# Exploring a nanobody interface with an ankyrin repeat protein

The target, an ankyrin repeat protein from Bacillota: MMFMNDTIKTINHKIQEMSFEDLRLICTKHSIDISDGNLNAILSLIKNNPSTIMFADYHPIIYIQILNKLDDNILNIFKPLIEKDYLMHDIKKLCKIN

The starting binder, a 125-residue nanobody (VHH): QVQLVESGGGSVQAGGSLRLSCAASGSTSSIASVGWFRQAPGKEREGVAALFTKFDITYYANSVKGRFTVSLDNAKNTVYLQMNSLKPEDTALYYCAAARKVSDKPFRPENYAYWGQGTQVTVSA

Predicted starting complex, target first:
């Protein structure tokens, strides 16, 4: 039996708890305005495979998914949140690590 | 906070070219996007071109693709709209607009907080 890292499990749990409103607030904090339909699609992609935002080697997977399911404009706007780790930083703050 | 001043409008014959300028002053480092809009008499205002200043990404209305080019001169805090192969249908009052955000709907006027006074472009047949 292999142990998962408890920190990774905690982060994954918080990603699954993240609401649409939480993701919108993160976008607004970074001066990004994405319409409701497109942002819900991004949230679903994140929740279906959280490793794509957690680990740099997997970032290209969600970039391709956004491009294919949405478009290159949405990818260009959202990609900096993932690439510069701003999205993960803000998700960790939502975890309220006491 | 942010002031926008358009210039470069005028009259040309069909097939001609004009370059519009949108000079920004004030708190310009906060500008994330610039849009060009136009309004002909009796028509609704429509988006023509847009630029995301930090990503050098541009958008064009279908009616102007291949004829118009938007660009940014960071040193002068100025956005340009180069208009080539002008048609009488391009006759309108042209506005630049700026926002502190980027949007997946760059041609919605509601997304822009700052507006210039406009510059007239007239294209004769």
């Amino acid at each position: 039996m292999m142990f998962m890292n408890d920190t990774i499990k905690t982060i994954n749990h918080k990603i699954q708890e993240m609401s649409f409103e939480d993701l919108r607030l993160i976008c607004t904090k970074h001066s990004i305005d994405i319409s409701d339909g497109n942002l819900n699609a991004i949230l679903s992609l994140i929740k279906n495979n959280p490793s794509t935002i957690m680990f740099a080697d997997y970032h290209p997977i969600i970039y391709i998914q956004i491009l294919n399911k949405l478009d290159d404009n949405i990818l260009n706007i959202f990609k900096p949140l993932i690439e510069k780790d701003y999205l993960m930083h803000d998700i960790k703050k939502l975890c309220k690590i006491n | 906070q942010v002031q926008l001043v358009e210039s470069g409008g005028g009259s040309v014959q069909a097939g001609g070219s004009l370059r519009l300028s949108c000079a920004a002053s004030g708190s310009t480092s906060s500008i994330a996007s610039v849009g060009w809009f136009r309004q002909a008499p009796g028509k609704e205002r429509e988006g023509v071109a847009a630029l995301f200043t930090k990503f050098d990404i541009t958008y064009y209305a279908n009616s102007v693709k291949g004829r118009f080019t938007v660009s940014l001169d960071n040193a002068k805090n100025t956005v340009y709209l180069q208009m080539n192969s002008l048609k009488p249908e391009d006759t309108a009052l042209y506005y630049c607009a700026a926002a502190r955000k980027v949007s997946d709907k760059p041609f919605r006027p509601e997304n822009y907080a700052y507006w210039g006074q406009g510059t007239q472009v007239t294209v004769s047949a």

The site comprised a target loop from S31 to S35 and the helical residues N38, N73, I74, N76 and I77, with P80 nearby. The nanobody's CDR3 lay along the loop, pairing backbone with backbone, while CDR2 rested against the stretch from N73 to P80. Residues are numbered sequentially along each chain, rather than by an antibody scheme. Every structure and binding effect described here was computed, not measured.

## 1. F55→Y, V102→T and S103→K

In CDR2, F55 packed against target P80. In CDR3, V102 made backbone hydrogen bonds to target S31 and D33 and packed on I32 and I77, while S103 only grazed D33, N73 and I77.

The candidate heavily underperformed the starting design in silico and had no reliable pose. A long lysine may have crowded the interface, or threonine may have suited the isoleucines poorly, but the effects could not be separated.

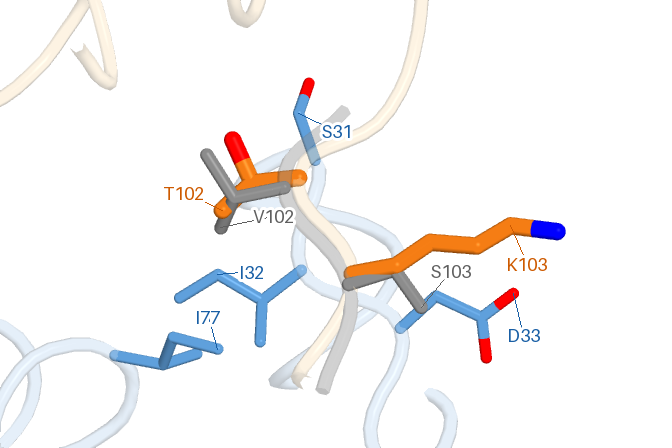
V102→T and S103→K beside target S31, I32, D33 and I77, with old side chains gray, new ones orange and target residues blue. The close-ups each come from a single predicted structure, whose polar contacts are dashed; only those that persist from model to model count as bonds in the text.

## 2. F52→I, F55→L and I57→V

These three CDR2 residues rested on target I77, P80 and N76, respectively. Each received a smaller hydrophobic side chain.

The changes were predicted to be strongly deleterious, leaving the binding mode uncertain. Keeping the loop hydrophobic was evidently not enough, although no single position could be blamed.

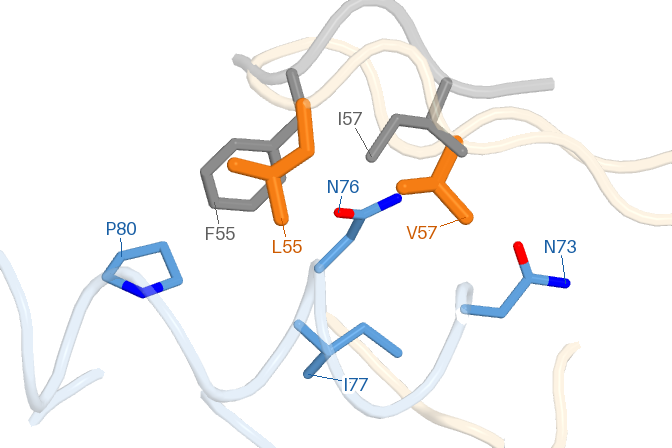
F55→L and I57→V near target N73, N76, I77 and P80.

## 3. I57→F and D104→A

I57 packed on target N76. D104, in CDR3, paired its backbone with target D33, packed on I34 and I74, and hydrogen-bonded to N38 and to both the backbone and side chain of S35.

This pair was predicted to destabilize the complex severely, and no dependable pose emerged. Alanine has no side-chain hydrogen-bond acceptors, so losing the links to S35 and N38 was a plausible cause. The bulkier ring at 57 may also have contributed.

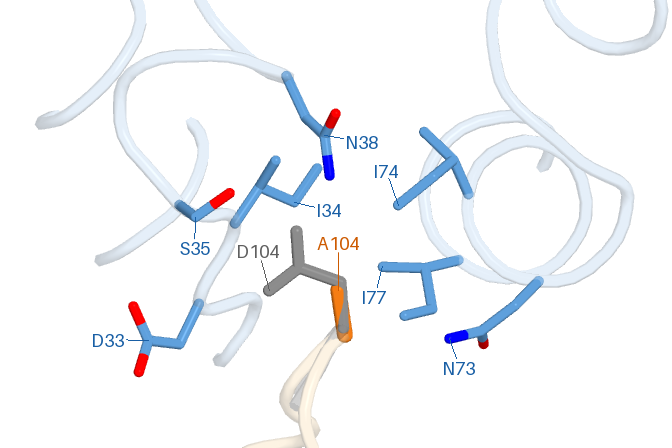
D104→A, overlaid on the earlier design's pose, with target D33, I34, S35, N38 and I74.

## 4. Y59→F, V102→I and N111→Y

Y59, in CDR2, packed on and hydrogen-bonded to target N73. V102 lay against target I32 and I77, and N111, in CDR3, brushed D33.

In silico, the candidate underperformed by a wide margin and could not be placed with confidence. Phenylalanine lacks tyrosine's hydroxyl and may have forfeited the bond to N73, though the added bulk at 102 or 111 could also have mattered.

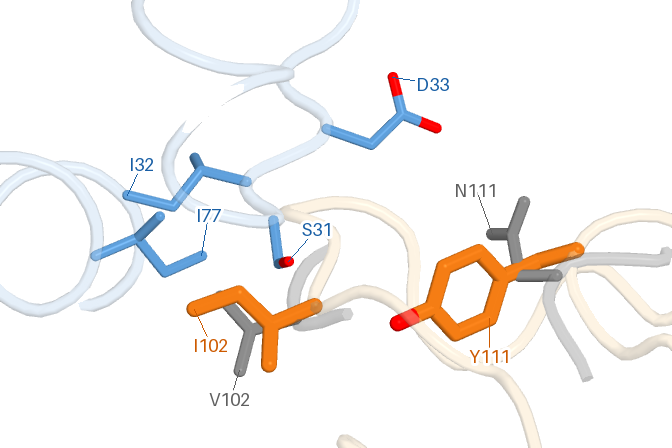
V102→I and N111→Y near target S31, I32, D33 and I77.

## 5. R100→L, S103→N and D104→N

Within CDR3, R100 made a backbone hydrogen bond to target S31, S103 barely reached the target, and D104 bonded to S35 and N38.

The predicted effect was highly deleterious, with no settled pose. Asparagine is close to aspartate in shape, but it removes the charge and swaps an acceptor oxygen for a donor group. That may have been a poor match for the hydrogen-bond donors around target S35.

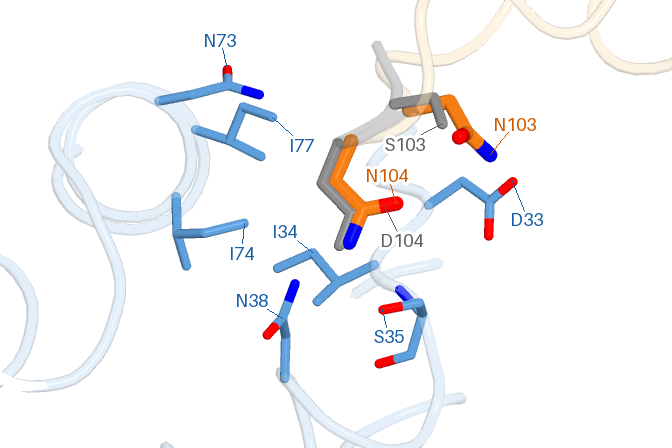
D104→N and S103→N, overlaid on the earlier design's pose, with target D33, S35, N38 and N73.

## 6. Y59→Q, K101→Y and D104→S

Y59 engaged target N73, and D104 engaged S35 and N38. K101, in CDR3, packed on target S31 and D33 and formed a salt bridge with the latter.

The candidate fell far short in silico, yielding no trustworthy structure of the complex. Three polar contacts had been disturbed at once. Serine can hydrogen-bond, but was probably too short to stand in for aspartate.

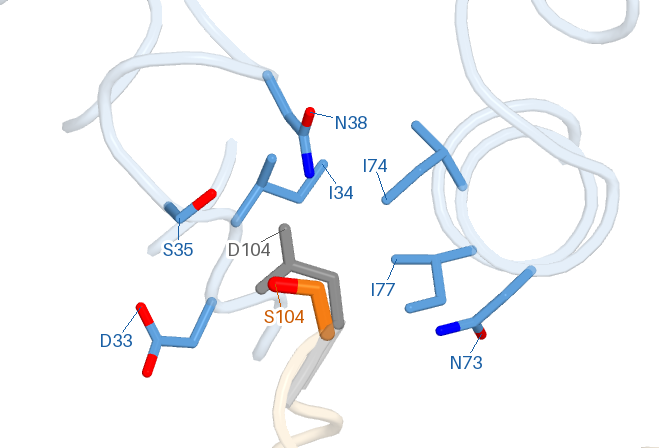
D104→S, overlaid on the earlier design's pose, with target I34, S35, N38 and I74.

## 7. A32→L, V102→L and K105→R

The binder's A32, in CDR1, had no consistent target contact. V102 packed on target I32 and I77, and K105, in CDR3, just reached S35.

This candidate outperformed the starting design in silico and became the running best. L102 kept both backbone bonds and the packing on I77, though not on I32. R105 packed on target S35 and formed a salt bridge with D33, which also gained a hydrogen bond and packing from the binder's S103. L32 grazed target S31. The richer network around D33 may explain the gain, but no change was tested alone.

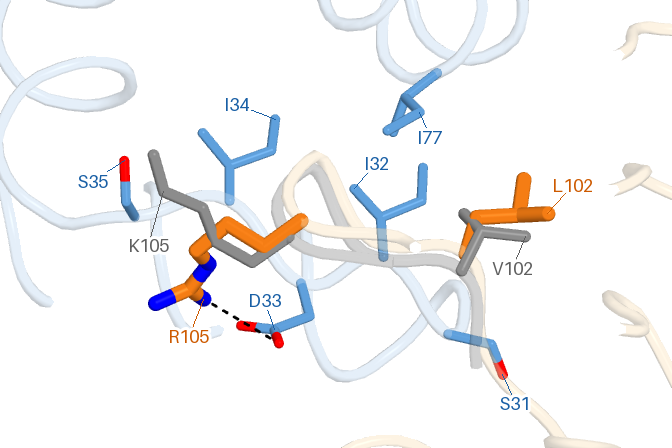
V102→L and K105→R beside target S31, D33, S35 and I77.

## 8. L102→F and D104→W

L102 sat on target I77, while D104 packed among I34, S35 and I74 and bonded to S35 and N38.

Against the new running best, the two aromatics were predicted to destabilize the complex greatly, and the pose was unresolved. Tryptophan cannot reproduce a carboxylate's hydrogen bonds, and two large rings may have prevented the backbones from pairing.

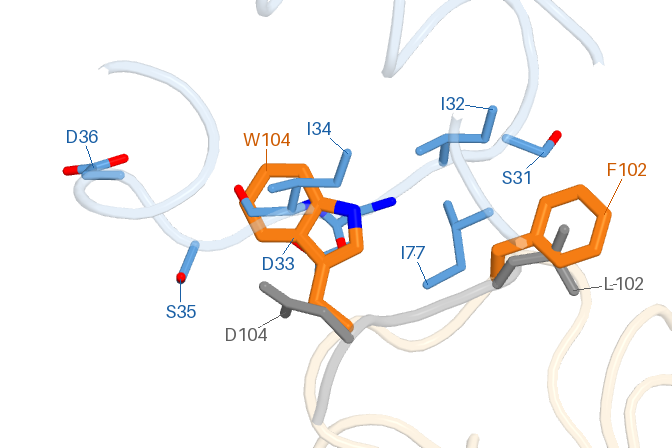
D104→W and L102→F, overlaid on the earlier design's pose, with target D33, I34, S35 and I77.

## 9. S33→T, F52→N and F55→N

The binder's S33, in CDR1, made no lasting contact. F52 and F55 packed on target I77 and P80.

The combination was predicted to be beneficial and was carried forward as the running best. None of the new residues touched the target consistently, and K101 lost its salt bridge to target D33, so the contacts did not explain the gain. Both phenylalanines were dispensable here, which suggests that their loss alone did not account for candidate 2.

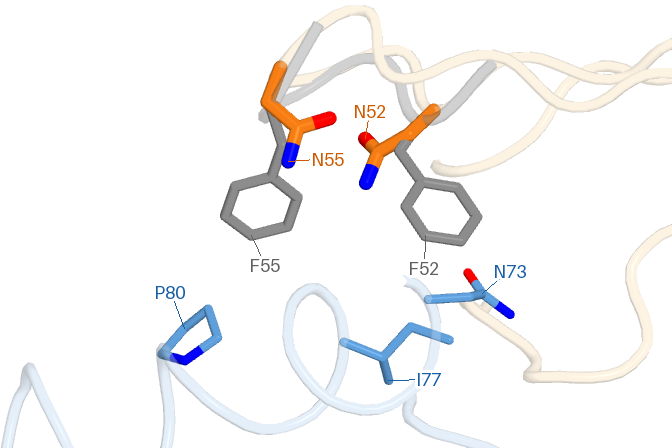
F52→N and F55→N near target N73, I77 and P80.

## 10. Y59→H, L102→P and D104→N

Y59 bonded to target N73, L102 paired its backbone with S31 and D33, and D104 bonded to S35 and N38.

The candidate underperformed drastically in silico, without a credible pose. Proline has no backbone NH and probably disrupted the pairing, while the other two changes may have weakened the polar contacts.

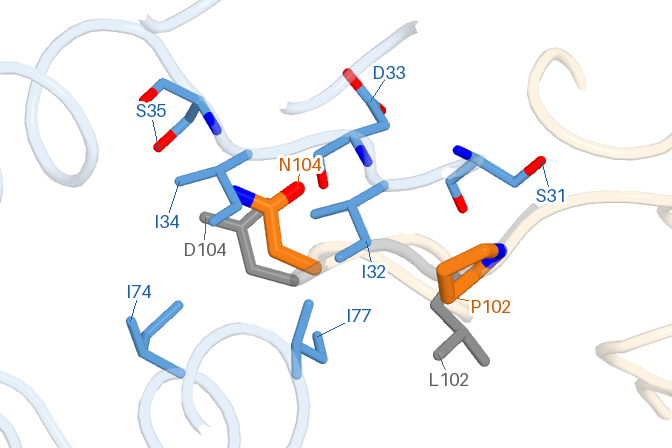
D104→N and L102→P, overlaid on the earlier design's pose, with target S31, D33, S35 and I77.

## 11. L32→V and L102→N

The binder's L32 lightly touched target S31, and L102 packed on I77 alongside its backbone bonds.

These changes were predicted to be deleterious, although the complex retained a defined pose. N102 kept the backbone bonds and still met I77, V32 lost its contact, and the binder's D104 now lay close to the like-charged target D33. That repulsion, or a polar amide against an isoleucine, could account for the decline.

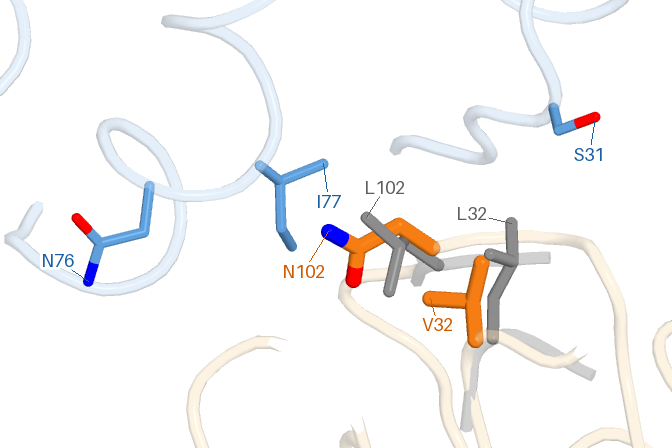
L102→N and L32→V near target S31, N76 and I77.

## 12. L32→H and R100→E

In the running best, the binder's L32 and R100 both only skimmed target S31.

The pair was predicted to destabilize the complex. H32 made no stable contact, while E100 still skimmed S31. Such small contact differences explained little, but reversing the charge at 100 may have been unfavorable near the acidic target D33.

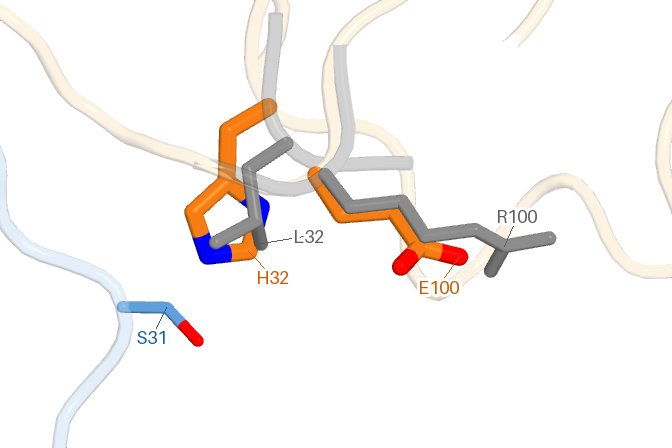
R100→E and L32→H near target S31.

## 13. L32→D, L102→I and D104→N

The binder's L32 bordered target S31, L102 rested on I77, and D104 bonded to S35 and N38.

A large deleterious effect was predicted, and the placement was unreliable. Loss of the carboxylate at 104 was again a likely factor. Isoleucine at 102 had also appeared in candidate 4, though with other changes both times.

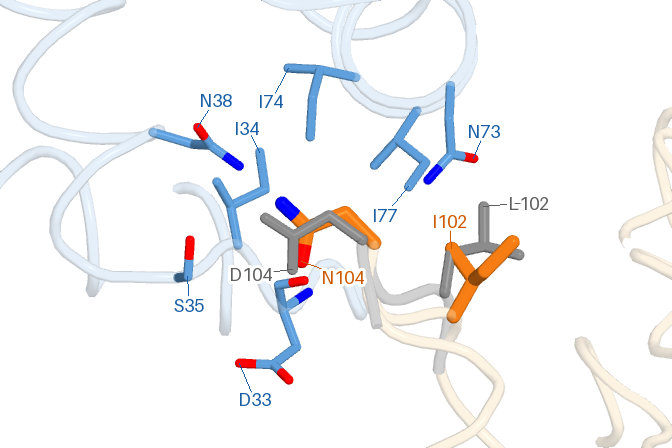
D104→N and L102→I, overlaid on the earlier design's pose, with target D33, S35, N38 and I77.

## 14. Y59→G, S103→Y and D104→S

Y59 packed on and bonded to target N73, S103 now did the same with D33, and D104 held S35 and N38.

In silico, this candidate badly underperformed and gave no convincing pose. Glycine removed the side chain facing N73, serine shortened the one facing N38, and tyrosine may have been too large for position 103.

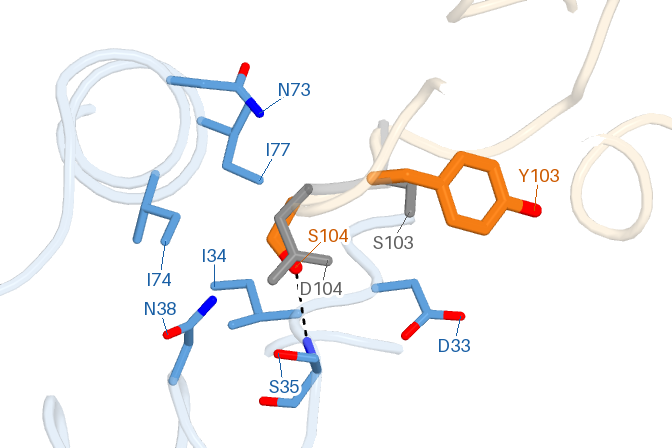
D104→S and S103→Y with target D33, S35, N38 and N73.

## 15. I57→H and D104→I

I57 lay on target N76. D104 combined its hydrogen bonds with packing on target I34 and I74.

The changes were predicted to be severely destabilizing, with no clear binding mode. Isoleucine might seem a good partner for I34 and I74, but the result suggested that hydrophobic packing could not replace the polar network. Histidine's share of the loss remained unknown.

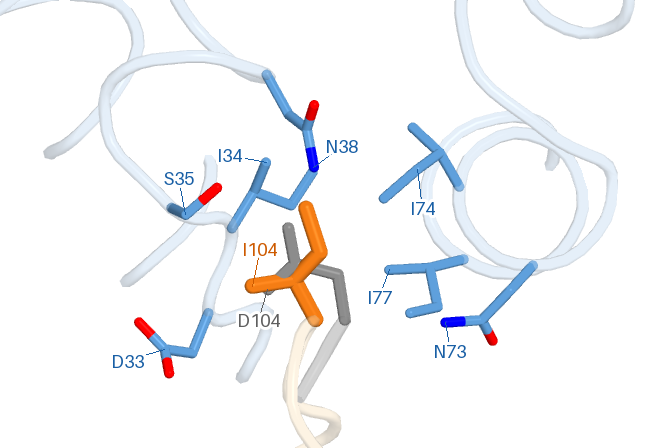
D104→I, overlaid on the earlier design's pose, with target I34, S35, N38 and I74.

## 16. F107→L and N111→T

Both positions were in CDR3. F107 had no persistent target contact, and N111 barely reached target D33.

The changes were predicted to stabilize the complex, making this candidate the running best. Neither new residue contacted the target steadily. K101 regained its salt bridge to D33, while S103 lost its hydrogen bond and packing there. The effect was probably indirect, perhaps through a shift in the shape of CDR3.

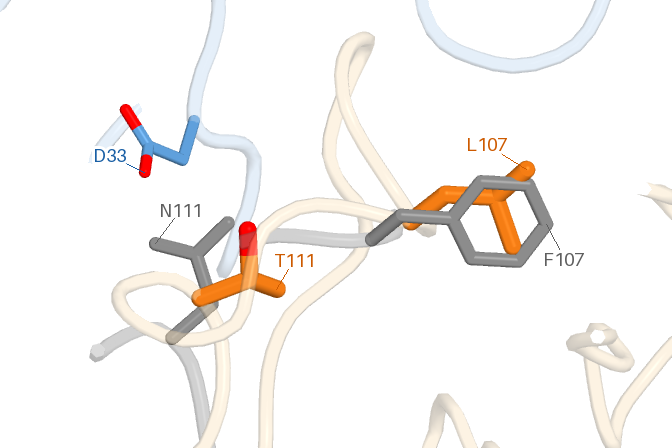
N111→T and F107→L near target D33.

## 17. K101→F and A113→D

K101 packed on target S31 and D33 and salt-bridged to D33. A113, in CDR3, had no regular target contact.

The pair was predicted to be roughly neutral and was not kept. F101 packed on target T28, S31, I32 and D33, while D113 stayed out of contact. The broader packing may have offset the lost salt bridge.

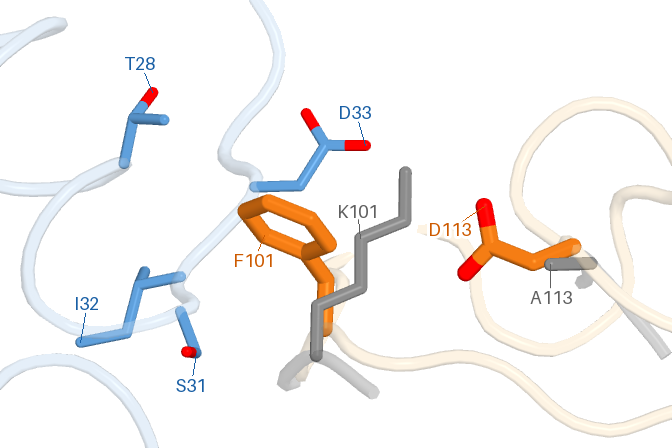
K101→F and A113→D with target T28, S31, I32 and D33.

## The final design

Candidate 16 was the best overall: QVQLVESGGGSVQAGGSLRLSCAASGSTSSILTVGWFRQAPGKEREGVAALNTKNDITYYANSVKGRFTVSLDNAKNTVYLQMNSLKPEDTALYYCAAARKLSDRPLRPETYAYWGQGTQVTVSA

It carried A32→L, S33→T, F52→N, F55→N, V102→L, K105→R, F107→L and N111→T. It far outperformed the starting design in silico, and its interface was modelled with confidence.

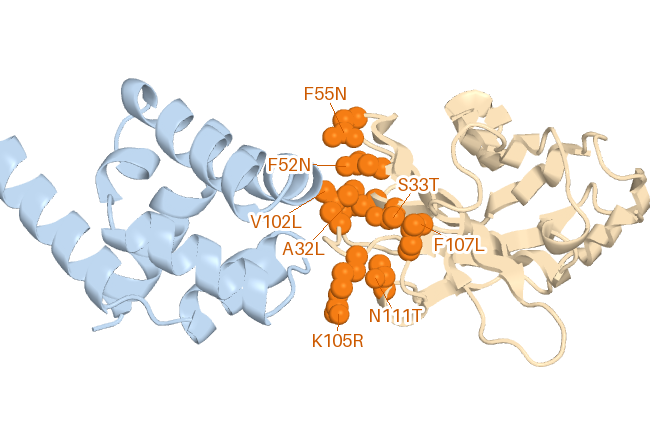
The whole final complex, with the target pale blue, the binder pale orange and side chains that differ from the start as orange spheres.

## What this target wants from a binder

The predictions favored a CDR3 whose backbone paired with target S31 and D33 through positions 102 and 104. Aspartate at 104, bonded to target S35 and N38, gave the most consistent signal: every candidate that replaced it lost a reliable pose, although each also carried other changes. Leucine at 102 suited target I77. Position 101 accommodated either lysine, salt-bridged to target D33, or phenylalanine with wider packing. Arginine at 105 packed on target S35, but its salt bridge was absent from the final model.

In CDR2, the models favored keeping I57 on target N76 and Y59 on N73, though neither was tested alone. Positions 52 and 55 did not need aromatic rings.

The predictions argued against replacing D104 and, more tentatively, against proline, aromatic or polar residues at 102, bulk at 103, and negative charge near target D33. They also favored exploring the edges of the interface, since two of the three predicted gains came from new residues that made no steady contact with the target.